Designing a minibinder against integration host factor subunit beta

The most distinctive residue of this site was a phenylalanine on a target strand, where side chains from the binder's first and third helices converged. The target was the beta subunit of integration host factor, a bacterial DNA-bending protein, and the binder was a 64-residue helical miniprotein. All structures and binding outcomes here came from computation, and none was measured.

Target sequence: MAAVTKRDFVVQISYKLGVKQLVVRDVLDQFLDRVIEALEGGRRIELRNFGVFEVVQRKAKKGRNPKTGEVVPIPPRKAVKFMAGRIMKQKVR

Starting binder: SNKSPMELFEDLNEAMEDGDEEAVEESAAKYMEKLAEKGEPIGVAMTLLQALIAVRFIRRQRAQ

A model of the two together, with the target as the first chain:
């Protein structure tokens, strides 16, 4: 399997549940949008037994241009951190 | 290739925290393949959802 995509997910759910692909896609898109909006608003996303998503602030740090040796500031940035729940932890063992 | 399930999962989480969309997609695919080999279809679905959330967040950050 070269890649797993949202479309592959939609196709499988549509087939399993007998629901039109367009409907499955729309539900998935709404779910993802609600998750991203909550994260951007500073909220955690907890999915029982799966895990927790939260936004973390990566601190500014100083890098060094390898050609000139000049110290260059790396700005702070937002990233998503995932903390595995019980079922995910079992899968990684 | 020969990475353990734990190592593949750690690669995915590192890619997410790095904000590296391509690395997220690659590591998620490898981890899902490993989980499928172990007969863990729920794990495959969970990993796909994790990757979809990460990619959408990363793309949102790039657009800002």
């Amino acid at each position: 399997m070269a890649a797993v995509t949202k479309r592959d997910f939609v196709v499988q759910i549509s087939y399993k549940l007998g629901v039109k692909q367009l409907v499955v896609r729309d539900v998935l898109d709404q779910f993802l949008d609600r998750v991203i909006e909550a994260l951007e608003g500073g909220r955690r996303i907890e999915l029982r037994n799966f895990g927790v998503f939260e936004v973390v602030q990566r601190k500014a740090k100083k890098g060094r241009n390898p050609k000139t040796g000049e110290v260059v500031p790396i700005p702070p940035r937002k990233a998503v951190k995932f903390m595995a729940g019980r079922i995910m932890k079992q899968k990684v063992r | 290739s020969n990475k353990s399930p734990m190592e593949l999962f750690e690669d995915l989480n590192e890619a997410m925290e790095d904000g590296d969309e391509e690395a997220v997609e690659e590591s998620a695919a490898k981890y899902m393949e490993k989980l499928a080999e172990k007969g863990e279809p729920i794990g495959v679905a969970m990993t796909l959802l994790q990757a979809l959330i990460a990619v959408r967040f990363i793309r949102r950050q790039r657009a800002q």

That phenylalanine, Phe82, was met by binder Phe9, Met16 and Gln50. The binder's third helix also covered target Phe50, Phe53 and Ile36, and its arginines paired with target Asp29, Asp33 and Glu40. Each step applied one or more swaps to the incumbent, the best design up to that point, and was judged against it.

1. E40S shortened a binder loop glutamate that had formed a salt bridge with target Lys91. The variant outperformed the starting design in silico and became the incumbent. Ser40 hydrogen-bonded to the backbone of Lys91, while binder Val44 and Ala45 gained contact with target Val4 and Phe9, respectively. A short polar residue may have let the start of the third helix settle closer to the target.

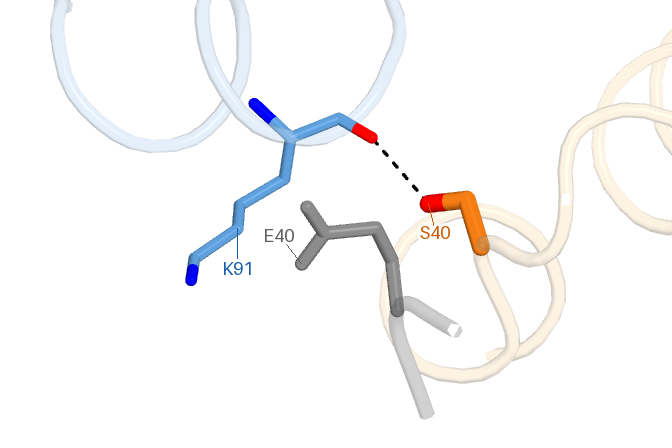
Binder swap E40S beside target Lys91, with the old side chain in gray, the new one in orange and the target in blue. Throughout, dashed lines are the polar contacts of just the one model drawn; the discussion ignores those that don't recur across predictions.

2. Q50F and F57M changed the third helix, where Gln50 had rested on target Phe53 and Phe82, and Phe57 had sat among target Ile36, Val55, Lys78, Ala79 and Val80. The result was expected to be a far weaker binder and was dropped. No reliable bound arrangement emerged. A ring at 50 may have crowded the target's aromatics, or methionine may have filled the Phe57 site poorly, but the effects could not be separated.

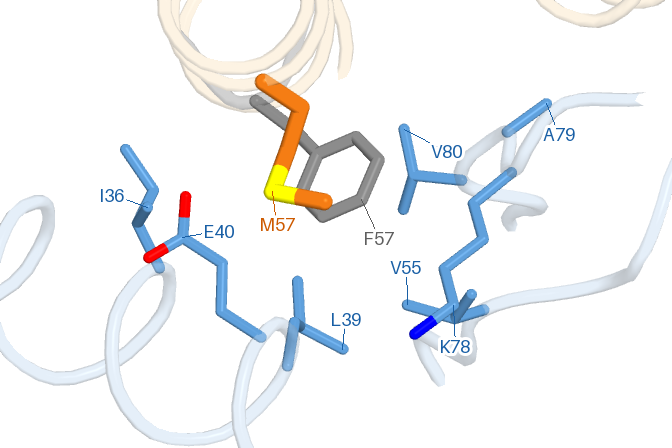
Binder swap F57M among target Ile36, Val55, Lys78, Ala79 and Val80.

3. L48Y replaced a third-helix leucine that had lain against target Thr5 and Phe9. This design underperformed in silico, so leucine stayed. The tyrosine kept both neighbours and reached target Lys6, hydrogen-bonding to its backbone, but binder Leu52 lost contact with that lysine. The rigid ring probably gained its place at the expense of nearby packing.

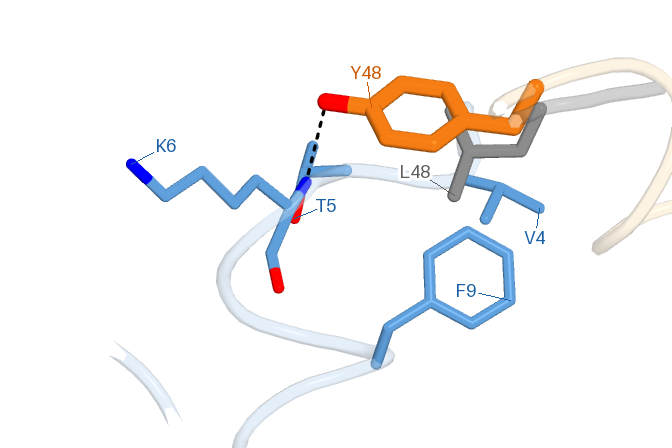
Binder swap L48Y with target Val4, Thr5, Lys6 and Phe9.

4. L48R put arginine in place of the same leucine, next to target Thr5 and Phe9. Expected to be a stronger binder, this variant took over as incumbent. Arg48 stayed against target Phe9 and formed a salt bridge with target Asp8, while binder Ala51 and Leu52 gained contact with target Val4 as binder Val44 lost it. Arginine likely suited this spot because its flexible stem could pack like leucine while its tip reached the acid.

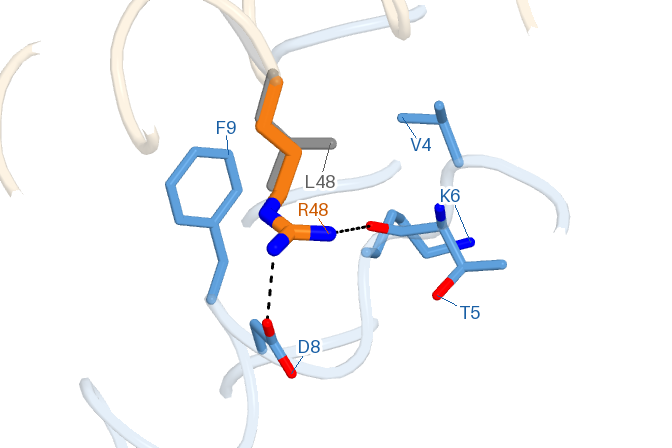
Binder swap L48R near target Thr5, Asp8 and Phe9.

5. S40P, A45L and R48Y came together. On the target, Ser40 had bonded to the Lys91 backbone, Ala45 had touched Phe9, and Arg48 had engaged Asp8 and Phe9. The combination underperformed by a wide margin in silico and was discarded. Pro40 still touched Lys91, Leu45 met target Val4 and Phe9, and Tyr48 leaned on target Lys6. Losing the loop hydrogen bond and the Asp8 salt bridge plausibly hurt, though no single swap could be blamed.

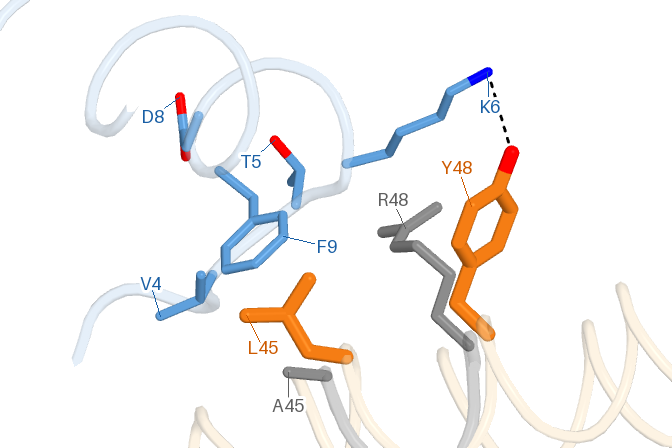
Binder swaps R48Y and A45L with target Val4, Lys6, Asp8 and Phe9.

6. N13Y and E17Q altered the first helix. Asn13 had grazed target Phe82, while Glu17 had a salt bridge to target Arg58, a backbone hydrogen bond with Arg77 and contact with Lys81. A much weaker binder was expected, and the incumbent stood. The complex was too uncertain to interpret, leaving a crowded tyrosine and a lost charge pair as possible causes.

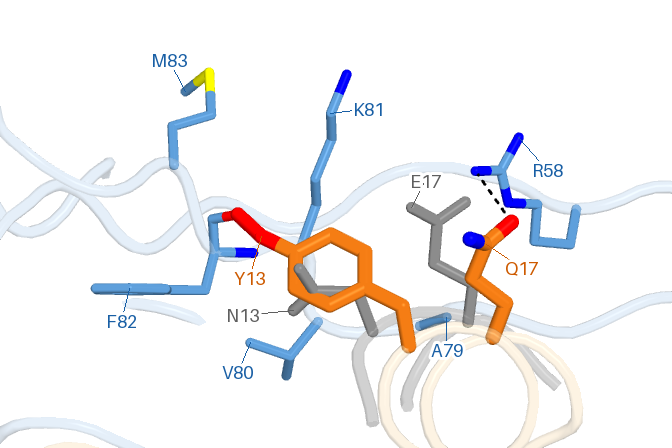
Binder swaps E17Q and N13Y near target Arg58, Lys81 and Phe82.

7. K38R exchanged a second-helix lysine that had rested against target Arg93. In silico the variant was about level with the incumbent, and it was not kept. Arg38 only brushed Arg93, which suggested that close packing between these positive residues contributed little.

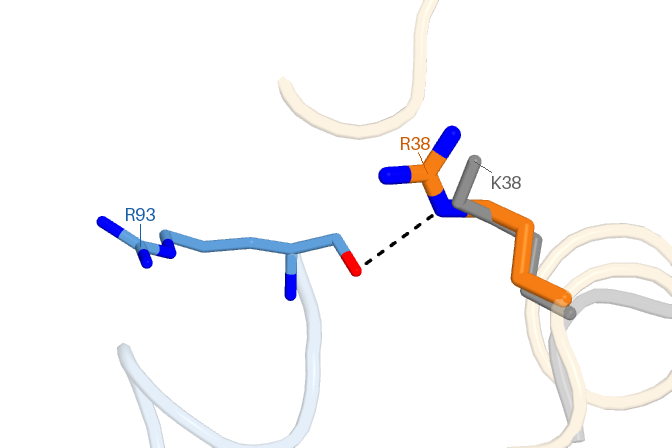
Binder swap K38R beside target Arg93.

8. Q50T placed a shorter, branched residue where the third-helix glutamine had met target Phe53 and Phe82. It underperformed in silico, so Gln50 remained. Thr50 touched both rings, but binder Pro5 and Phe9 lost contact with target Arg93 and Ala84, and binder Tyr31 lost a hydrogen bond to the target Val92 backbone. Although binder Lys38 gained a bond to the Arg93 backbone, threonine, a poorer helix former, may have subtly unseated the binder.

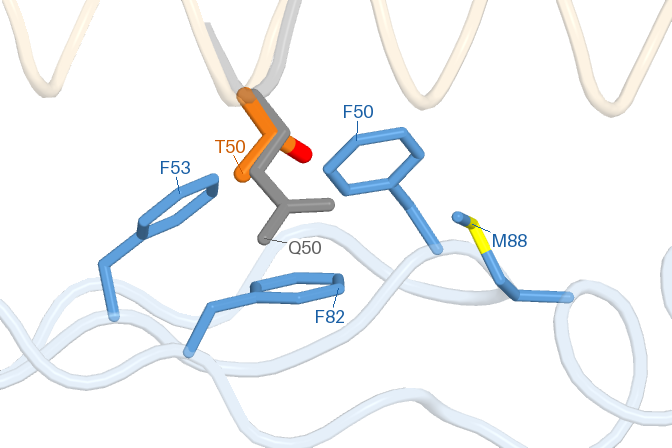
Binder swap Q50T among target Phe50, Phe53, Phe82 and Met88.

9. D18I removed a first-helix aspartate that had formed salt bridges with target Lys61 and Arg77, plus a backbone hydrogen bond with the latter. The design was expected to be a weaker binder and was set aside. Ile18 made only glancing contact with Arg77. A hydrophobic side chain presumably had little to offer this basic patch.

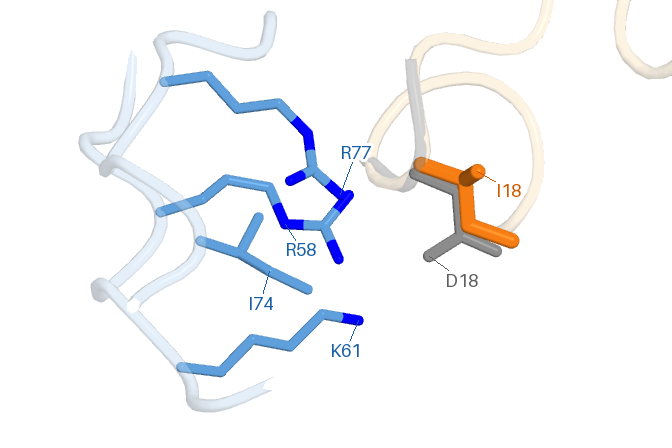
Binder swap D18I with target Arg58, Lys61, Ile74 and Arg77.

10. M32Y, A51W and R60K spanned the second and third helices. Met32 and Ala51 had both touched target Val4, and Arg60 had lain on target Ile36 while pairing with target Glu40. The trio underperformed heavily in silico and was rejected. The binder could not be placed with confidence. Large rings may have overfilled the space around Val4, or lysine may have been a poor substitute at 60.

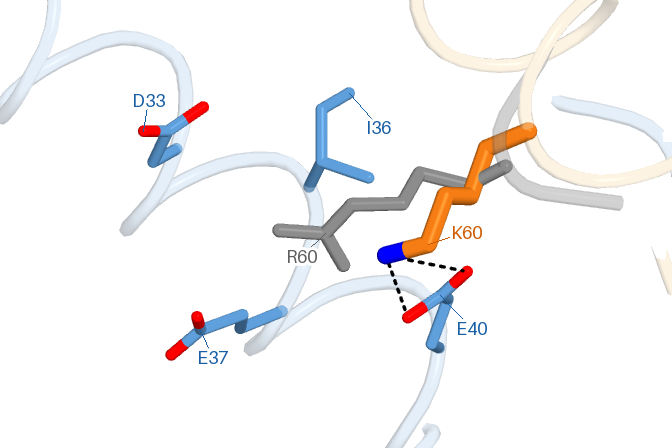
Binder swap R60K near target Asp33, Ile36, Glu37 and Glu40.

11. G19A and A29S enlarged a loop glycine that had skimmed target Arg77 and a second-helix alanine in faint contact with target Met1, Ala2 and Val4. Together they outperformed the incumbent in silico, and both were carried forward. Ala19 settled against Arg77, while Ser29 met Met1 and hydrogen-bonded to the Ala2 backbone. Either contact, or a less flexible loop, could have accounted for the gain.

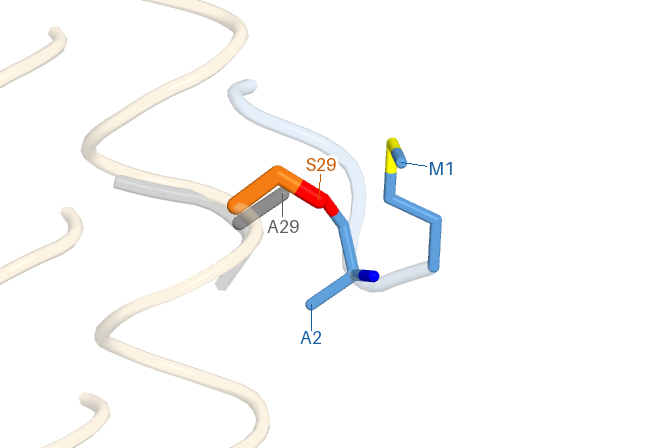
Binder swap A29S beside target Met1 and Ala2.

12. K38R was applied to the new incumbent, in which the lysine only grazed target Arg93. Predicted binding was essentially unchanged, and Lys38 stayed. The arginine formed a hydrogen bond to the Arg93 backbone, but a bond at the target's very last residue may have been too exposed to count for much.

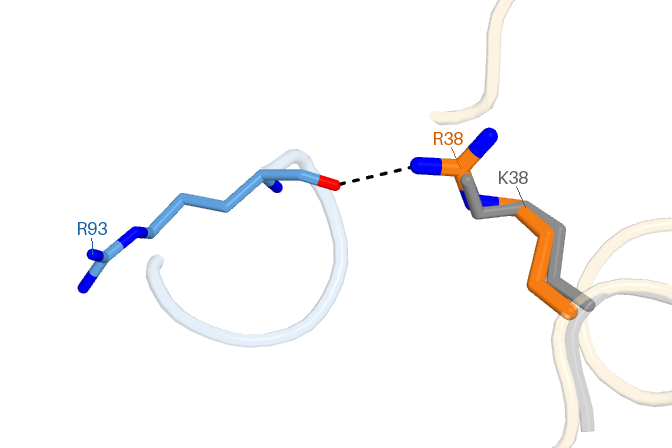
Binder swap K38R with target Arg93.

13. A19K, Y31F and S40Q changed binder residues that had contacted target Arg77, Val92 and the Lys91 backbone, respectively. This variant was expected to be a far weaker binder and went no further. Lys19 reached target Ala79 and bonded to the Lys78 backbone, but Phe31 had no lasting contact and Gln40 scarcely reached Lys91. Binder Glu17 and Asp18 also lost polar links to target Arg77. Disruption around both loops was a plausible cause, with each swap's share unknown.

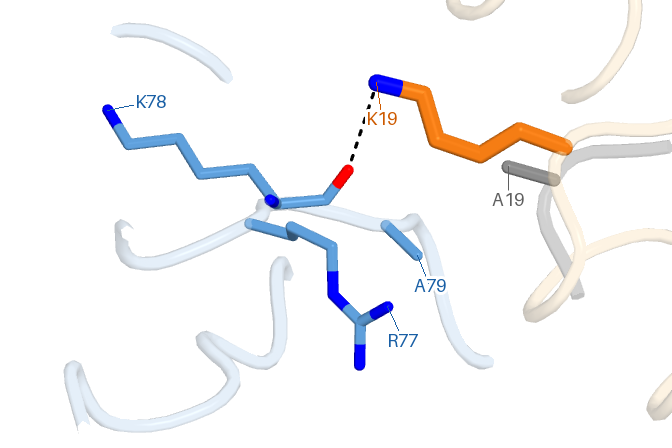
Binder swap A19K near target Arg77, Lys78 and Ala79.

14. V55I enlarged a third-helix valine that had no consistent partner on the target. It performed about the same in silico and was not adopted. Ile55 brushed target Val4 and binder Glu33 reached target Met1, while binder Ala51 slipped off Val4. These small changes may have cancelled out.

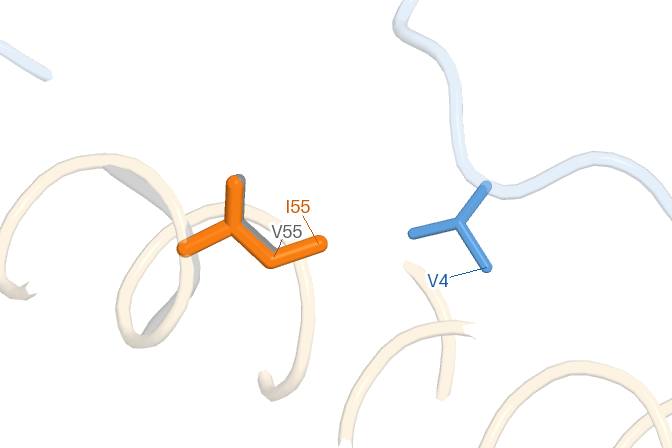
Binder swap V55I beside target Val4.

15. S29I replaced the serine that had touched target Met1 and bonded to the Ala2 backbone. A comparable binder was expected, so the incumbent held. Ile29 lay along target Ala2, Ala3 and Val4, and binder Glu25 also met Ala3. Either the packing made up for the hydrogen bond or neither mattered much.

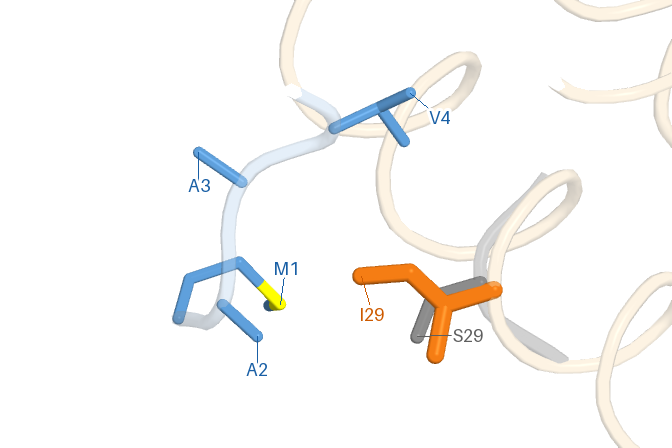
Binder swap S29I with target Met1, Ala2, Ala3 and Val4.

16. E22M took the charge off a second-helix residue that had only fleeting contact with target Lys67. The computed result hardly moved, and Glu22 was retained. Met22 found no stable partner on the target, consistent with a position outside the working interface.

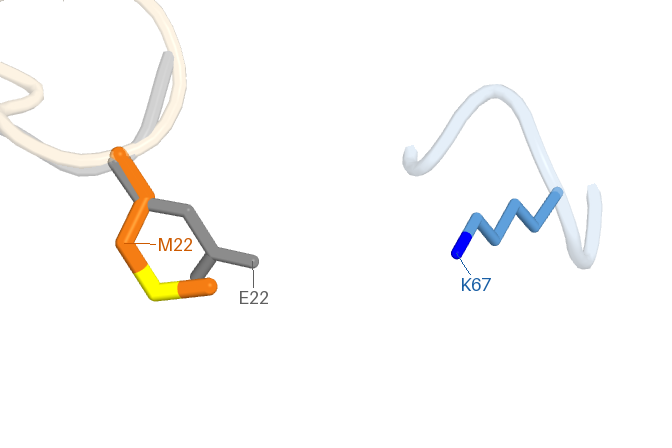
Binder swap E22M near target Lys67.

17. E14K, S29A and Y31L changed the first and second helices. Glu14 had skimmed target Lys61, Ser29 had engaged target Met1 and Ala2, and Tyr31 had rested on target Val92. The set outperformed the incumbent in silico and replaced it. Lys14 made no persistent contact, Ala29 only brushed the target's N-terminus, and Leu31 stayed on Val92. Binder Pro5 and Met6 closed onto that valine, Met6 with a backbone-to-backbone hydrogen bond, although binder Leu35 left it and Glu17 and Asp18 each lost some contact. The smaller leucine may have made room around Val92, but no variant isolated it.

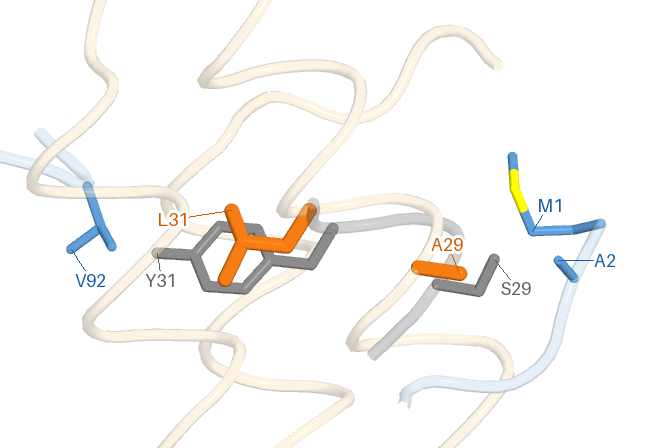
Binder swaps S29A and Y31L with target Met1, Ala2 and Val92.

The design from step 17 was the best overall and was expected to be a far stronger binder than the start, with a confidently modelled interface. It carried E14K, G19A, Y31L, E40S and L48R, while position 29 had returned to alanine.

Final binder: SNKSPMELFEDLNKAMEDADEEAVEESAAKLMEKLAEKGSPIGVAMTRLQALIAVRFIRRQRAQ

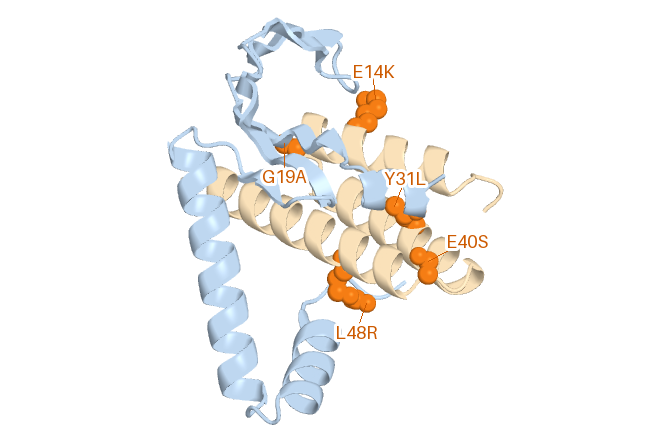
The whole final complex, with the target in pale blue, the binder in pale orange and side chains that differ from the start as orange spheres.

For this target, the predictions favored a preserved hydrophobic centre. Binder Phe9, Met16, Met46, Leu49, Ile53 and Phe57 covered the surface around target Phe50, Phe53, Val80 and Phe82, although of these only Phe57 was ever varied. Glutamine suited binder position 50 better than threonine. Around that centre they favored complementary charge: arginine at 48 for target Asp8, and aspartate at 18 near target Lys61 and Arg77. Binder Glu17, Arg56 and Arg60 also faced opposite charges, but were never tested alone.

At the edges, the favored designs had small loop residues, serine at 40 and alanine at 19, and leucine at 31 against target Val92, the last two supported only by combined swaps. Single swaps at binder positions 22, 29, 38 and 55 made little difference. The predictions argued against tyrosine at 48, against trading the acid at 18 for a hydrophobe and, more tentatively, against adding bulky rings where the binder already fitted closely.